# Designing an antibody Fv against an Actinomycetes carrier domain-containing protein

The target is a carrier domain-containing protein from Actinomycetes.

Target sequence: MTEMIEDTIQEMTIEWATYLLDEPDVTLEDNFVDCGGHSILALRMNRLAKEQWGTEYNLAVLLESDLAAAADDLASRLAR

Starting antibody Fv, numbered sequentially along each chain: VH: QITLKESGPTLVKPTQTLTLTCTVSGFSLSEKAVHWIRQPPGKALEWLGVIYAHGATEYNAAFMSRLTITKDNSKNQVVLTMNNMDPVDTATYYCARALKGTFSFDYWGQGTLVTVSS VL: DIQMTQSPSSLSASVGDRVTITCKASQDILFEVAWYQQKPGKAPKLLIYDASNRATGVPDRFSGSGYGTDFTFTISSLQPEDIATYFCQQDYSLPLTFGQGTKLEIK

Predicted complex (target, then binder):
Amino acid sequence: MTEMIEDTIQEMTIEWATYLLDEPDVTLEDNFVDCGGHSILALRMNRLAKEQWGTEYNLAVLLESDLAAAADDLASRLAR
Amino acid sequence: QITLKESGPTLVKPTQTLTLTCTVSGFSLSEKAVHWIRQPPGKALEWLGVIYAHGATEYNAAFMSRLTITKDNSKNQVVLTMNNMDPVDTATYYCARALKGTFSFDYWGQGTLVTVSS
Amino acid sequence: DIQMTQSPSSLSASVGDRVTITCKASQDILFEVAWYQQKPGKAPKLLIYDASNRATGVPDRFSGSGYGTDFTFTISSLQPEDIATYFCQQDYSLPLTFGQGTKLEIK
């Protein structure tokens, strides 16, 4: 998978988290839950990813790690 | 203005290959998935498959042995190819785009009726 | 595959009536249901998504509710232009599946 698609996944991850959390200052270093995320919003995050890429975030990674890790995990599974 | 439009033959003989083209406008195929859905006369809609923004495809298992979806982003075209057509494949064929974050379709082409008969 | 069973198959009502159509999923699909209107010779039009959210430009008389397996679509006050076939769709998993539809006629 090209570096461009990986960057696009990160950019869309931030866009979706910003939108769903209604939080303009979300960065890849933030954790979804720490920014106000919860299981229902995580499901909506995955509907966006599934519609866009056909692949979902690993929910454990999305809830427990930073957004960079969630995006990187998605990118690695998309490349397979 | 977002639009989708199906084009191709309206009459196909049994065993022949159907090729339909969906031409899109108002959005980029590099950013949005496009789905193919058909409706046999008087029957429920049947989802056929999807091509995602990055080019991966998924097909309904009932059709996957004879179904191929491809696209050309620069031409704004998505192409459905279905081999070995049978009279039961007579239907109106639609291409459609989903509402963000769903597989609920807010934009549809007008549809094209494909009749399969001798 | 998730089966969507819709009832009734046809319905006749008067202008101003409250109309209710139901859809049952063969498994739990949370809130992931859409409702469509389709007039003869036309493509479907999305009315409701995520069980209860009205699509853009859809009049307030159209509403939806439900969670799990049992879903309801309602027209609060039927209008002459509402003559159509209405159907549900699950968007929970691929393959996407649709109800057989309810033909709505006005007396």

All structures and binding changes described here are computational predictions, not experimental observations.

## Heavy-chain K32→H/A53→Y/A98→Y/F103→H

What do two histidines and two tyrosines do when spread across the heavy-chain binding loops (CDRs)?

Predicted binding is weaker, so the starting design remains the running best. There, heavy-chain K32 forms a salt bridge with target E51, and heavy-chain F103 rests against target K50 and E51, while both alanines only graze the surface. The variant cannot be placed reliably, but it may suffer from losing the lysine's charge or from crowding by the tyrosines.

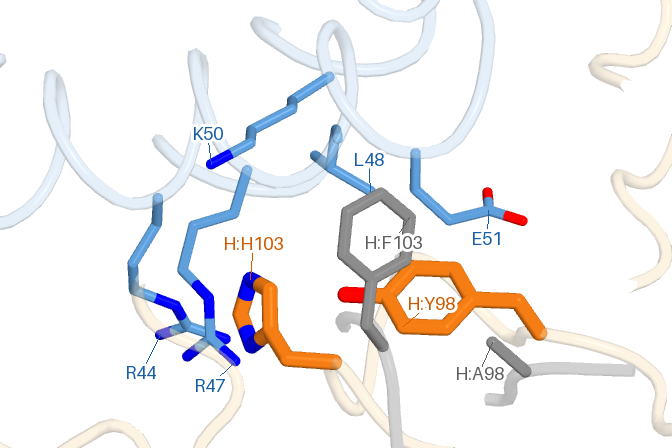
Heavy-chain F103→H/A98→Y overlaid on the earlier pose, with old side chains gray, new ones orange and target R44, R47, L48, K50 and E51 blue. In every panel, a dashed line is a polar contact in that particular model; the text follows the consensus of the predictions, so the two can differ.

## Heavy-chain E31→D/G101→A

What comes of shortening an acid in CDR-H1 and adding a methyl group in CDR-H3?

Predicted affinity is much higher, and both mutations enter the running best. Heavy-chain G101 made a backbone hydrogen bond to target R47; alanine instead nestles against target R44 and L48, plausibly covering nonpolar surface. Heavy-chain position 31 gives up its backbone hydrogen bond to target Q52.

The antibody also shifts. Among other changes, heavy-chain A33 gains a backbone hydrogen bond to target E51, and heavy-chain Y52 trades target W53 for K50. Neither mutation can be credited alone.

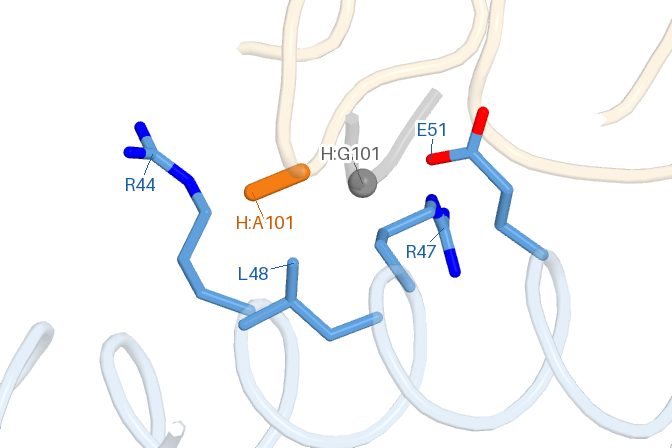
Heavy-chain G101→A beside target R44, R47, L48 and E51.

## Light-chain L30→F/Y92→L

How does the design fare with an aromatic ring added to CDR-L1 and one removed from CDR-L3?

Its predicted affinity is lower. Light-chain L30 brushed target L43, whereas phenylalanine leans on target I40. Light-chain position 92 keeps its backbone hydrogen bond to target R47, an interaction that needs no particular side chain. These contacts do not explain the decline.

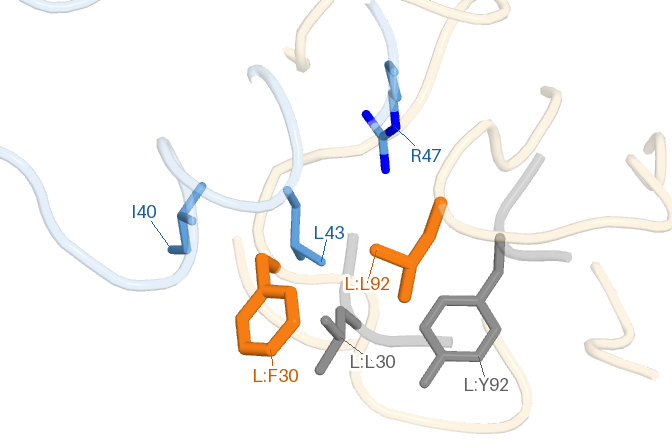
Light-chain L30→F/Y92→L near target I40, L43 and R47.

## Heavy-chain S30→Q/Y52→R

What if CDR-H1 takes a glutamine and the CDR-H2 tyrosine becomes arginine?

Predicted binding is much weaker. Heavy-chain S30 only skimmed target Q52, but heavy-chain Y52 lay against target K50, E51 and G54. No dependable pose emerges for the variant. Arginine may fit poorly because it replaces a broad ring with a flexible, positive side chain beside a target lysine.

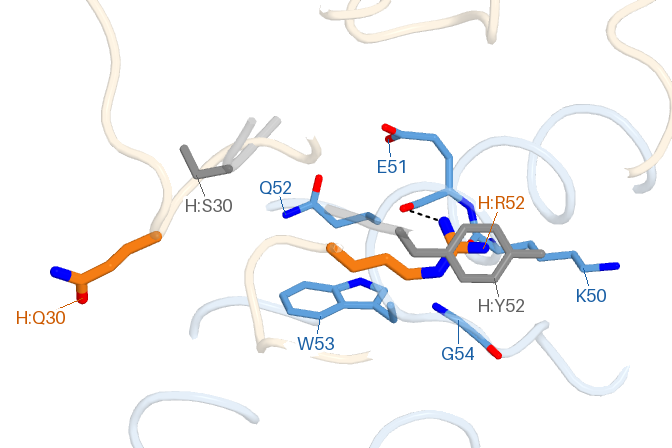
Heavy-chain S30→Q/Y52→R with target K50 through G54.

## Heavy-chain A33→Y/Y52→E

And if the same tyrosine becomes glutamate while CDR-H1 acquires a tyrosine?

This pair gives much lower predicted affinity. In the running best, heavy-chain A33 sits against target E51 and hydrogen-bonds to it through the backbone. The new geometry is uncertain, but a large ring could obstruct that approach, and glutamate at heavy-chain position 52 could repel target E51.

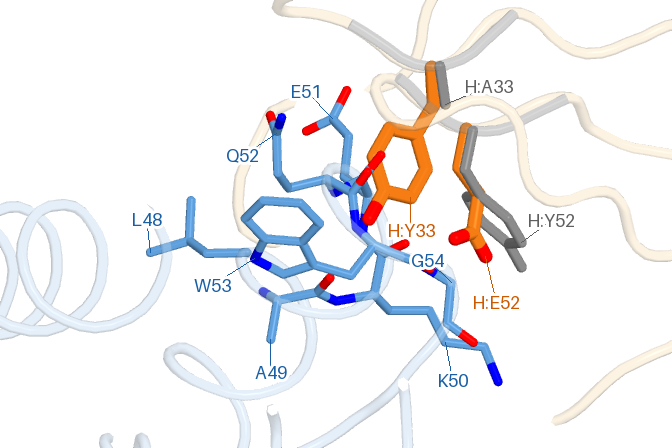
Heavy-chain A33→Y/Y52→E overlaid on the earlier pose, with target L48 through G54.

## Heavy-chain Y52→I and light-chain D91→S

What happens with isoleucine in CDR-H2 and serine in CDR-L3?

Binding is predicted to be far weaker, and the complex has no trustworthy arrangement. Isoleucine is hydrophobic, but its branched shape may not reproduce tyrosine's flat contact with target K50, E51 and G54. Light-chain D91 bonded to target R47 through its backbone, which serine could also do in principle, although a negative charge near that arginine is lost.

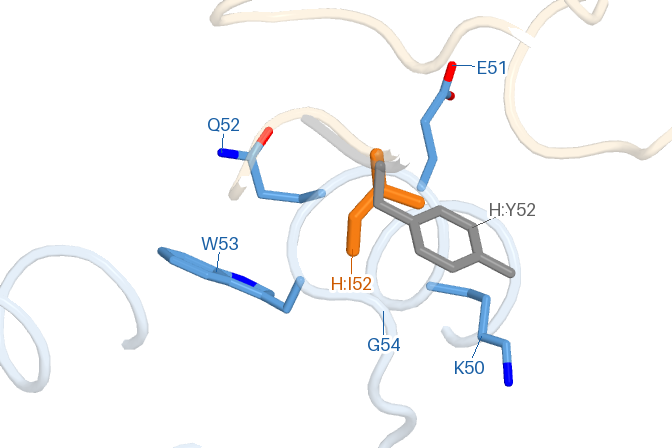
Heavy-chain Y52→I overlaid on the earlier pose, with target K50 through G54.

## Heavy-chain D31→E/A101→G/D106→A and light-chain E32→D

What follows from reversing the two retained mutations, removing a CDR-H3 acid and shortening one in CDR-L1?

Predicted affinity is far lower. Glycine lacks the methyl group that heavy-chain A101 set against target R44 and L48. Heavy-chain D106 had no consistent target contact, and light-chain E32 only grazed target L43 and R47. Undoing the earlier gain is a plausible cause, though the variant's contacts cannot be established.

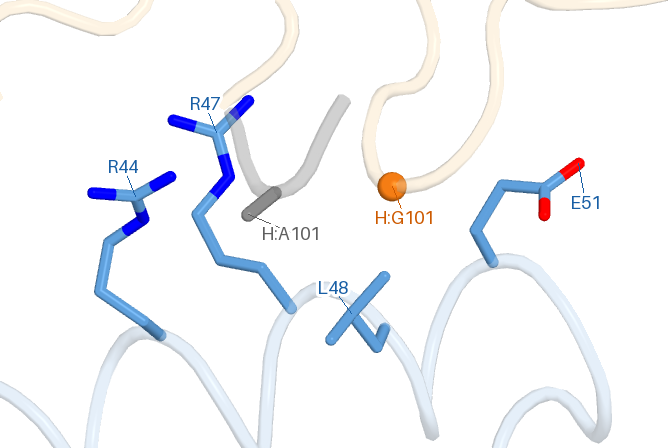
Heavy-chain A101→G beside target R44, R47, L48 and E51.

## Heavy-chain K32→E/Y52→M and light-chain L30→I/D91→E

How do a CDR-H1 charge reversal and a CDR-H2 methionine combine with two conservative light-chain mutations?

They make predicted binding weaker, and the antibody docks differently. Heavy-chain M52 meets target L63 and E64 instead of the tyrosine's partners, and light-chain I30 skims target E56 and R77. Neither new glutamate holds a steady contact. Repulsion from target E51 and loss of the ring may both disfavor the previous site.

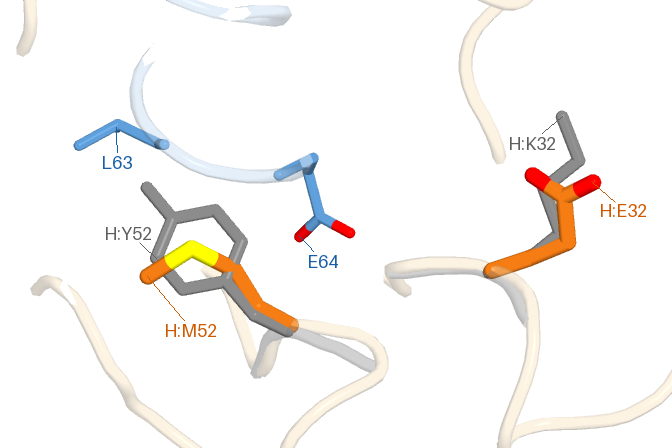
Heavy-chain K32→E/Y52→M with target L63 and E64, the old antibody overlaid on the new pose.

## Heavy-chain Y52→N/F103→V

What is the effect of smaller side chains at two aromatic positions in CDR-H2 and CDR-H3?

Much weaker binding is predicted. Heavy-chain Y52 covered target K50, E51 and G54, while heavy-chain F103 lay against target R47. Rings can pack well along lysine and arginine side chains, and asparagine and valine probably offer too little surface, though there is no reliable pose to confirm this.

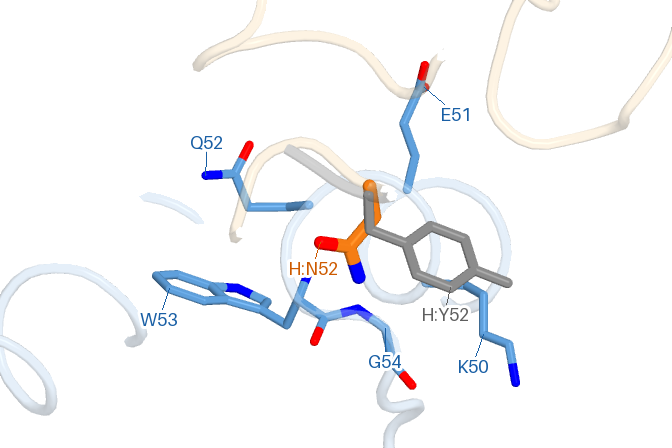
Heavy-chain Y52→N overlaid on the earlier pose, with target K50 through G54.

## Heavy-chain A101→Q and light-chain L30→Y

What about larger, more polar residues in CDR-H3 and CDR-L1?

The trial yields much lower predicted affinity and no convincing placement. Heavy-chain A101 fitted against target R44 and L48, where glutamine may be too long or too polar. Light-chain L30 had only a glancing contact with target L43, but tyrosine there could contribute too.

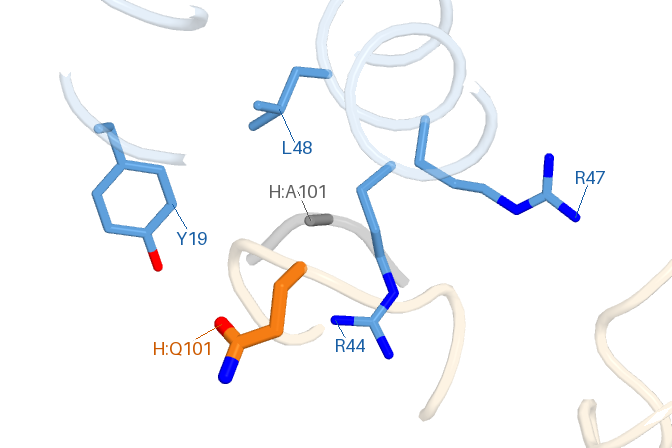
Heavy-chain A101→Q overlaid on the earlier pose, with target Y19, R44, R47 and L48.

## Heavy-chain A56→F/K100→W

Does extra aromatic surface in CDR-H2 and CDR-H3 change anything?

Predicted binding becomes weaker. Heavy-chain W100 keeps the lysine's contacts with target Y19 and L48 and also reaches target L20. Heavy-chain F56 merely brushes target W53, much as alanine did. The contacts leave the loss unexplained, and show that reaching more of the target need not help.

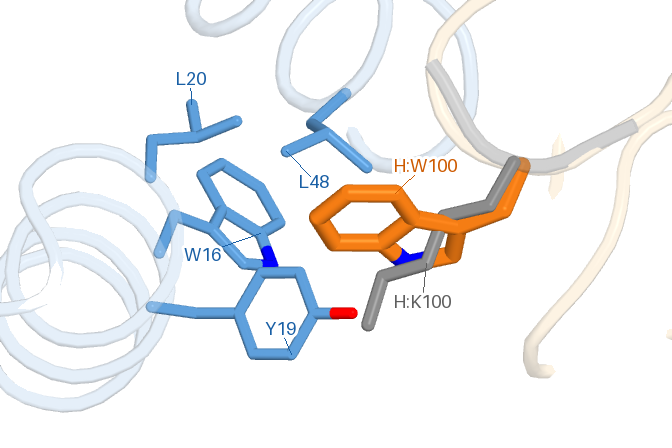
Heavy-chain K100→W near target W16, Y19, L20 and L48.

## Heavy-chain A101→W and light-chain E32→Y

What if large rings replace a CDR-H3 alanine and the CDR-L1 glutamate?

Affinity is predicted to be far lower, with the pose unresolved. Tryptophan may overfill the space beside target R44 and L48 that accommodates alanine. The light-chain mutation also removes a negative charge near target R47, so bulk is not the only possible cause.

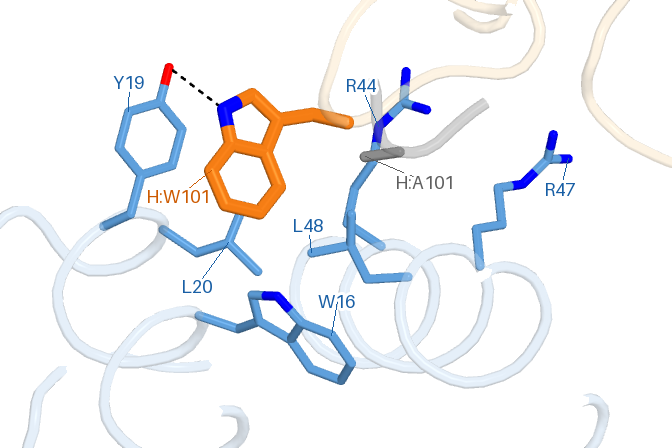
Heavy-chain A101→W with target W16, Y19, L20, R44, R47 and L48.

## Heavy-chain A53→V/F103→Y

How does the design respond to valine in CDR-H2 and an added hydroxyl in CDR-H3?

Predicted binding is stronger, making this the running best. Heavy-chain V53 preserves alanine's backbone-to-backbone hydrogen bond with target E51 and its packing against target Q52, and now presses on E51 as well. Heavy-chain Y103 rests on target R47 as phenylalanine did. A snugger fit around the valine could explain the gain, but the tyrosine may share in it.

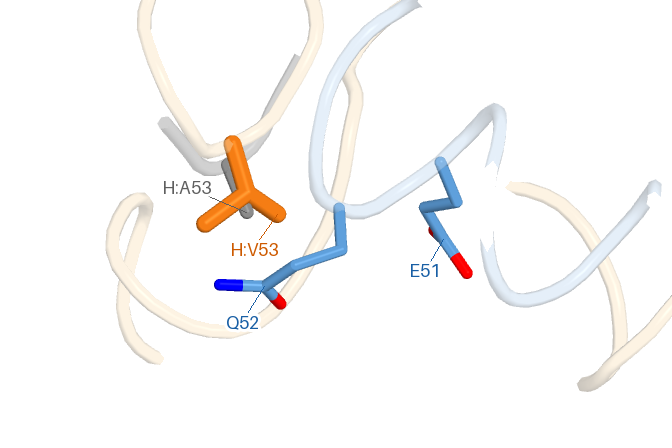
Heavy-chain A53→V beside target E51 and Q52.

## Heavy-chain T102→A and light-chain D50→I

What happens when polar side chains in CDR-H3 and CDR-L2 turn nonpolar?

The result is much lower predicted affinity. In the running best, light-chain D50 forms a salt bridge with target R44, while heavy-chain T102 hardly meets target R47. Isoleucine cannot pair with a charge, which makes it the likelier cause, although the variant's binding geometry is unclear.

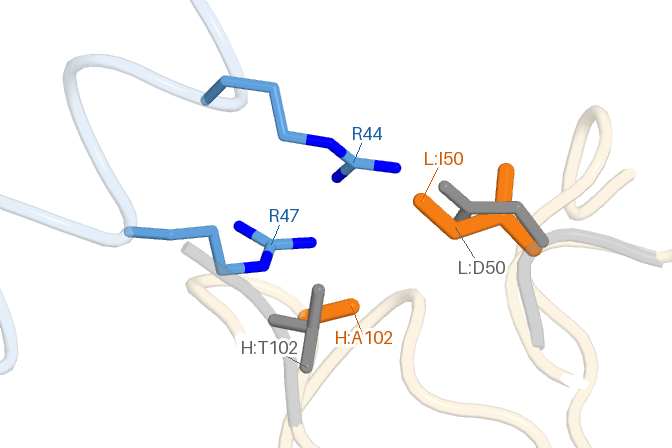
Light-chain D50→I and heavy-chain T102→A overlaid on the earlier pose, with target R44 and R47.

## Heavy-chain A33→H and light-chain E32→Q

What do histidine in CDR-H1 and a neutral amide in CDR-L1 bring?

Predicted binding is far weaker, in a different pose. Heavy-chain position 33 leaves target E51, losing its backbone hydrogen bond, and lands on target T18 and Y19. Light-chain E32 has a salt bridge to target R44 in the running best; glutamine only lies against that arginine. Added bulk and lost charge may both matter.

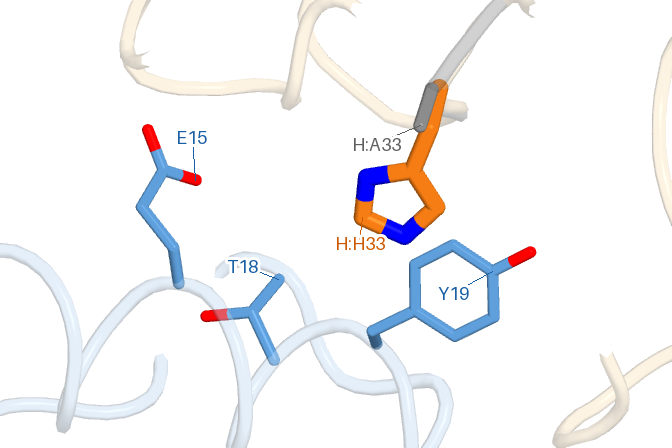
Heavy-chain A33→H with target E15, T18 and Y19, the old antibody overlaid on the new pose.

## Heavy-chain K32→R/A33→L

What if two CDR-H1 neighbors grow while keeping their chemical character?

Predicted affinity ends up much lower. Heavy-chain K32 formed a salt bridge with target E51, but arginine finds no lasting partner despite its equal charge. Heavy-chain L33 still touches target E51, without alanine's backbone hydrogen bond. Heavy-chain A101 gains such a bond, yet it and heavy-chain V53 and K100 each lose some packing, suggesting that extra bulk here disturbs neighboring loops.

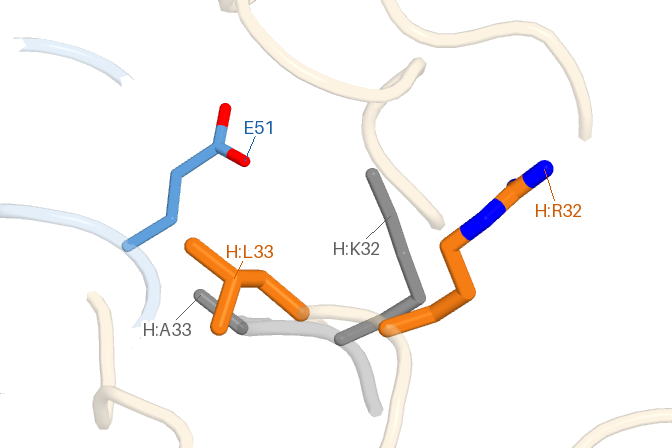
Heavy-chain K32→R/A33→L beside target E51.

## Heavy-chain V53→I/K100→P/A101→G/S104→A

How does isoleucine in CDR-H2 fare alongside proline, glycine and alanine in CDR-H3?

Together they give much weaker predicted binding. Heavy-chain I53 retains valine's contacts, and heavy-chain position 104 has no stable contact before or after. Heavy-chain K100 and A101, however, packed across target Y19, R44 and L48, and their replacements only skim the surface. That loss is the likely cause, and proline and glycine may also alter the loop's shape.

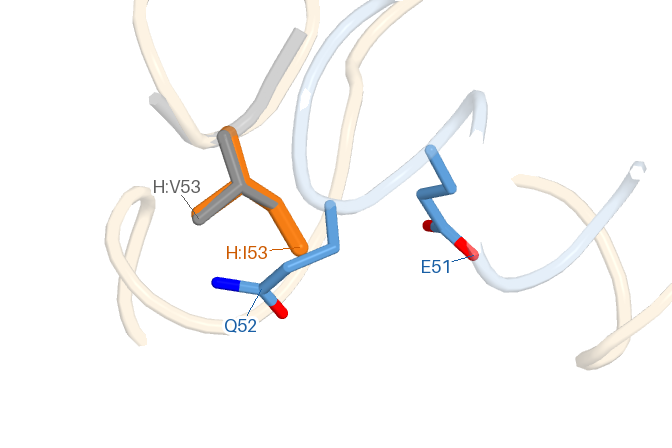
Heavy-chain V53→I beside target E51 and Q52.

## Heavy-chain H54→N/E58→D and light-chain F31→I/D91→E

What comes of smaller residues in CDR-H2 and CDR-L1, with a longer acid in CDR-L3?

Predicted affinity is higher, and all four mutations join the running best. Heavy-chain N54 still lies against target W53 and now hydrogen-bonds to its backbone, replacing histidine's backbone-to-backbone bond with target Q52. The other positions keep their roles: heavy-chain D58 pairs with target K50, light-chain I31 contacts target I40, and the backbone of light-chain E91 bonds to target R47.

Light-chain E32 and Y92 also gain packing against target L43. This suggests a closer overall fit, though no mutation's share is isolated.

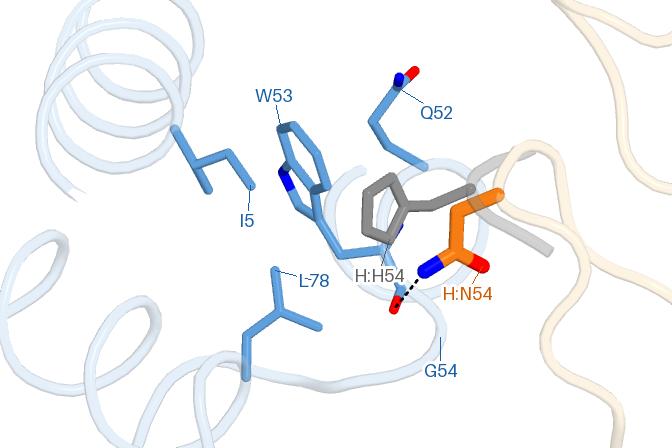
Heavy-chain H54→N with target I5, Q52, W53, G54 and L78.

## The combined mutations

Which design comes out best overall?

It carries heavy-chain E31→D/A53→V/H54→N/E58→D/G101→A/F103→Y and light-chain F31→I/D91→E. Its predicted binding is much stronger than the starting design's, and its interface is modelled with confidence.

Final sequence: VH: QITLKESGPTLVKPTQTLTLTCTVSGFSLSDKAVHWIRQPPGKALEWLGVIYVNGATDYNAAFMSRLTITKDNSKNQVVLTMNNMDPVDTATYYCARALKATYSFDYWGQGTLVTVSS VL: DIQMTQSPSSLSASVGDRVTITCKASQDILIEVAWYQQKPGKAPKLLIYDASNRATGVPDRFSGSGYGTDFTFTISSLQPEDIATYFCQQEYSLPLTFGQGTKLEIK

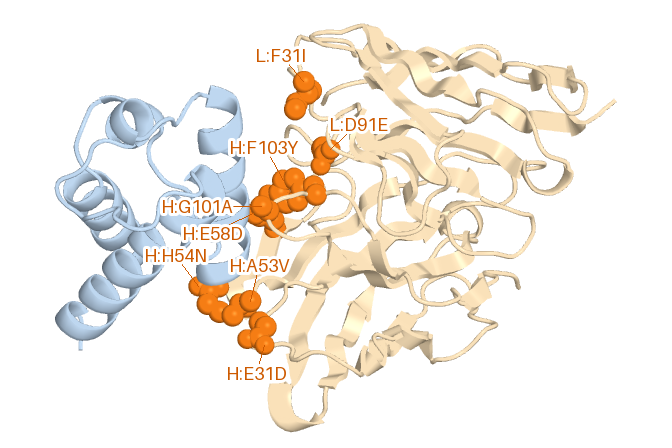
The whole final complex, with the target pale blue, the antibody pale orange and side chains that differ from the start as orange spheres.

## What does this target want from a binder?

The predictions favor a close fit around target E51. Heavy-chain K32 supplies a positive charge, while compact heavy-chain A33 and V53 provide packing and backbone hydrogen bonds. Nearby, they favor tyrosine at heavy-chain position 52, across target K50, E51 and G54, and accept a polar asparagine at heavy-chain position 54 against target W53.

They also favor acids opposite target R44, supplied by light-chain E32 and D50, and opposite target K50, supplied by heavy-chain D58. Target R47 takes an aromatic ring at heavy-chain position 103 and backbone hydrogen bonds from light-chain positions 91 and 92. The long heavy-chain K100 and small A101 cover target Y19, R44 and L48, while light-chain I31 and Y92 meet the hydrophobic target I40 and L43.

The predictions argue against enlarging heavy-chain A33, replacing heavy-chain K32 or Y52, moving heavy-chain A101 to glycine or something bulky, and neutralizing the acids facing target R44. Because every trial combines mutations, these preferences for individual positions remain inferences.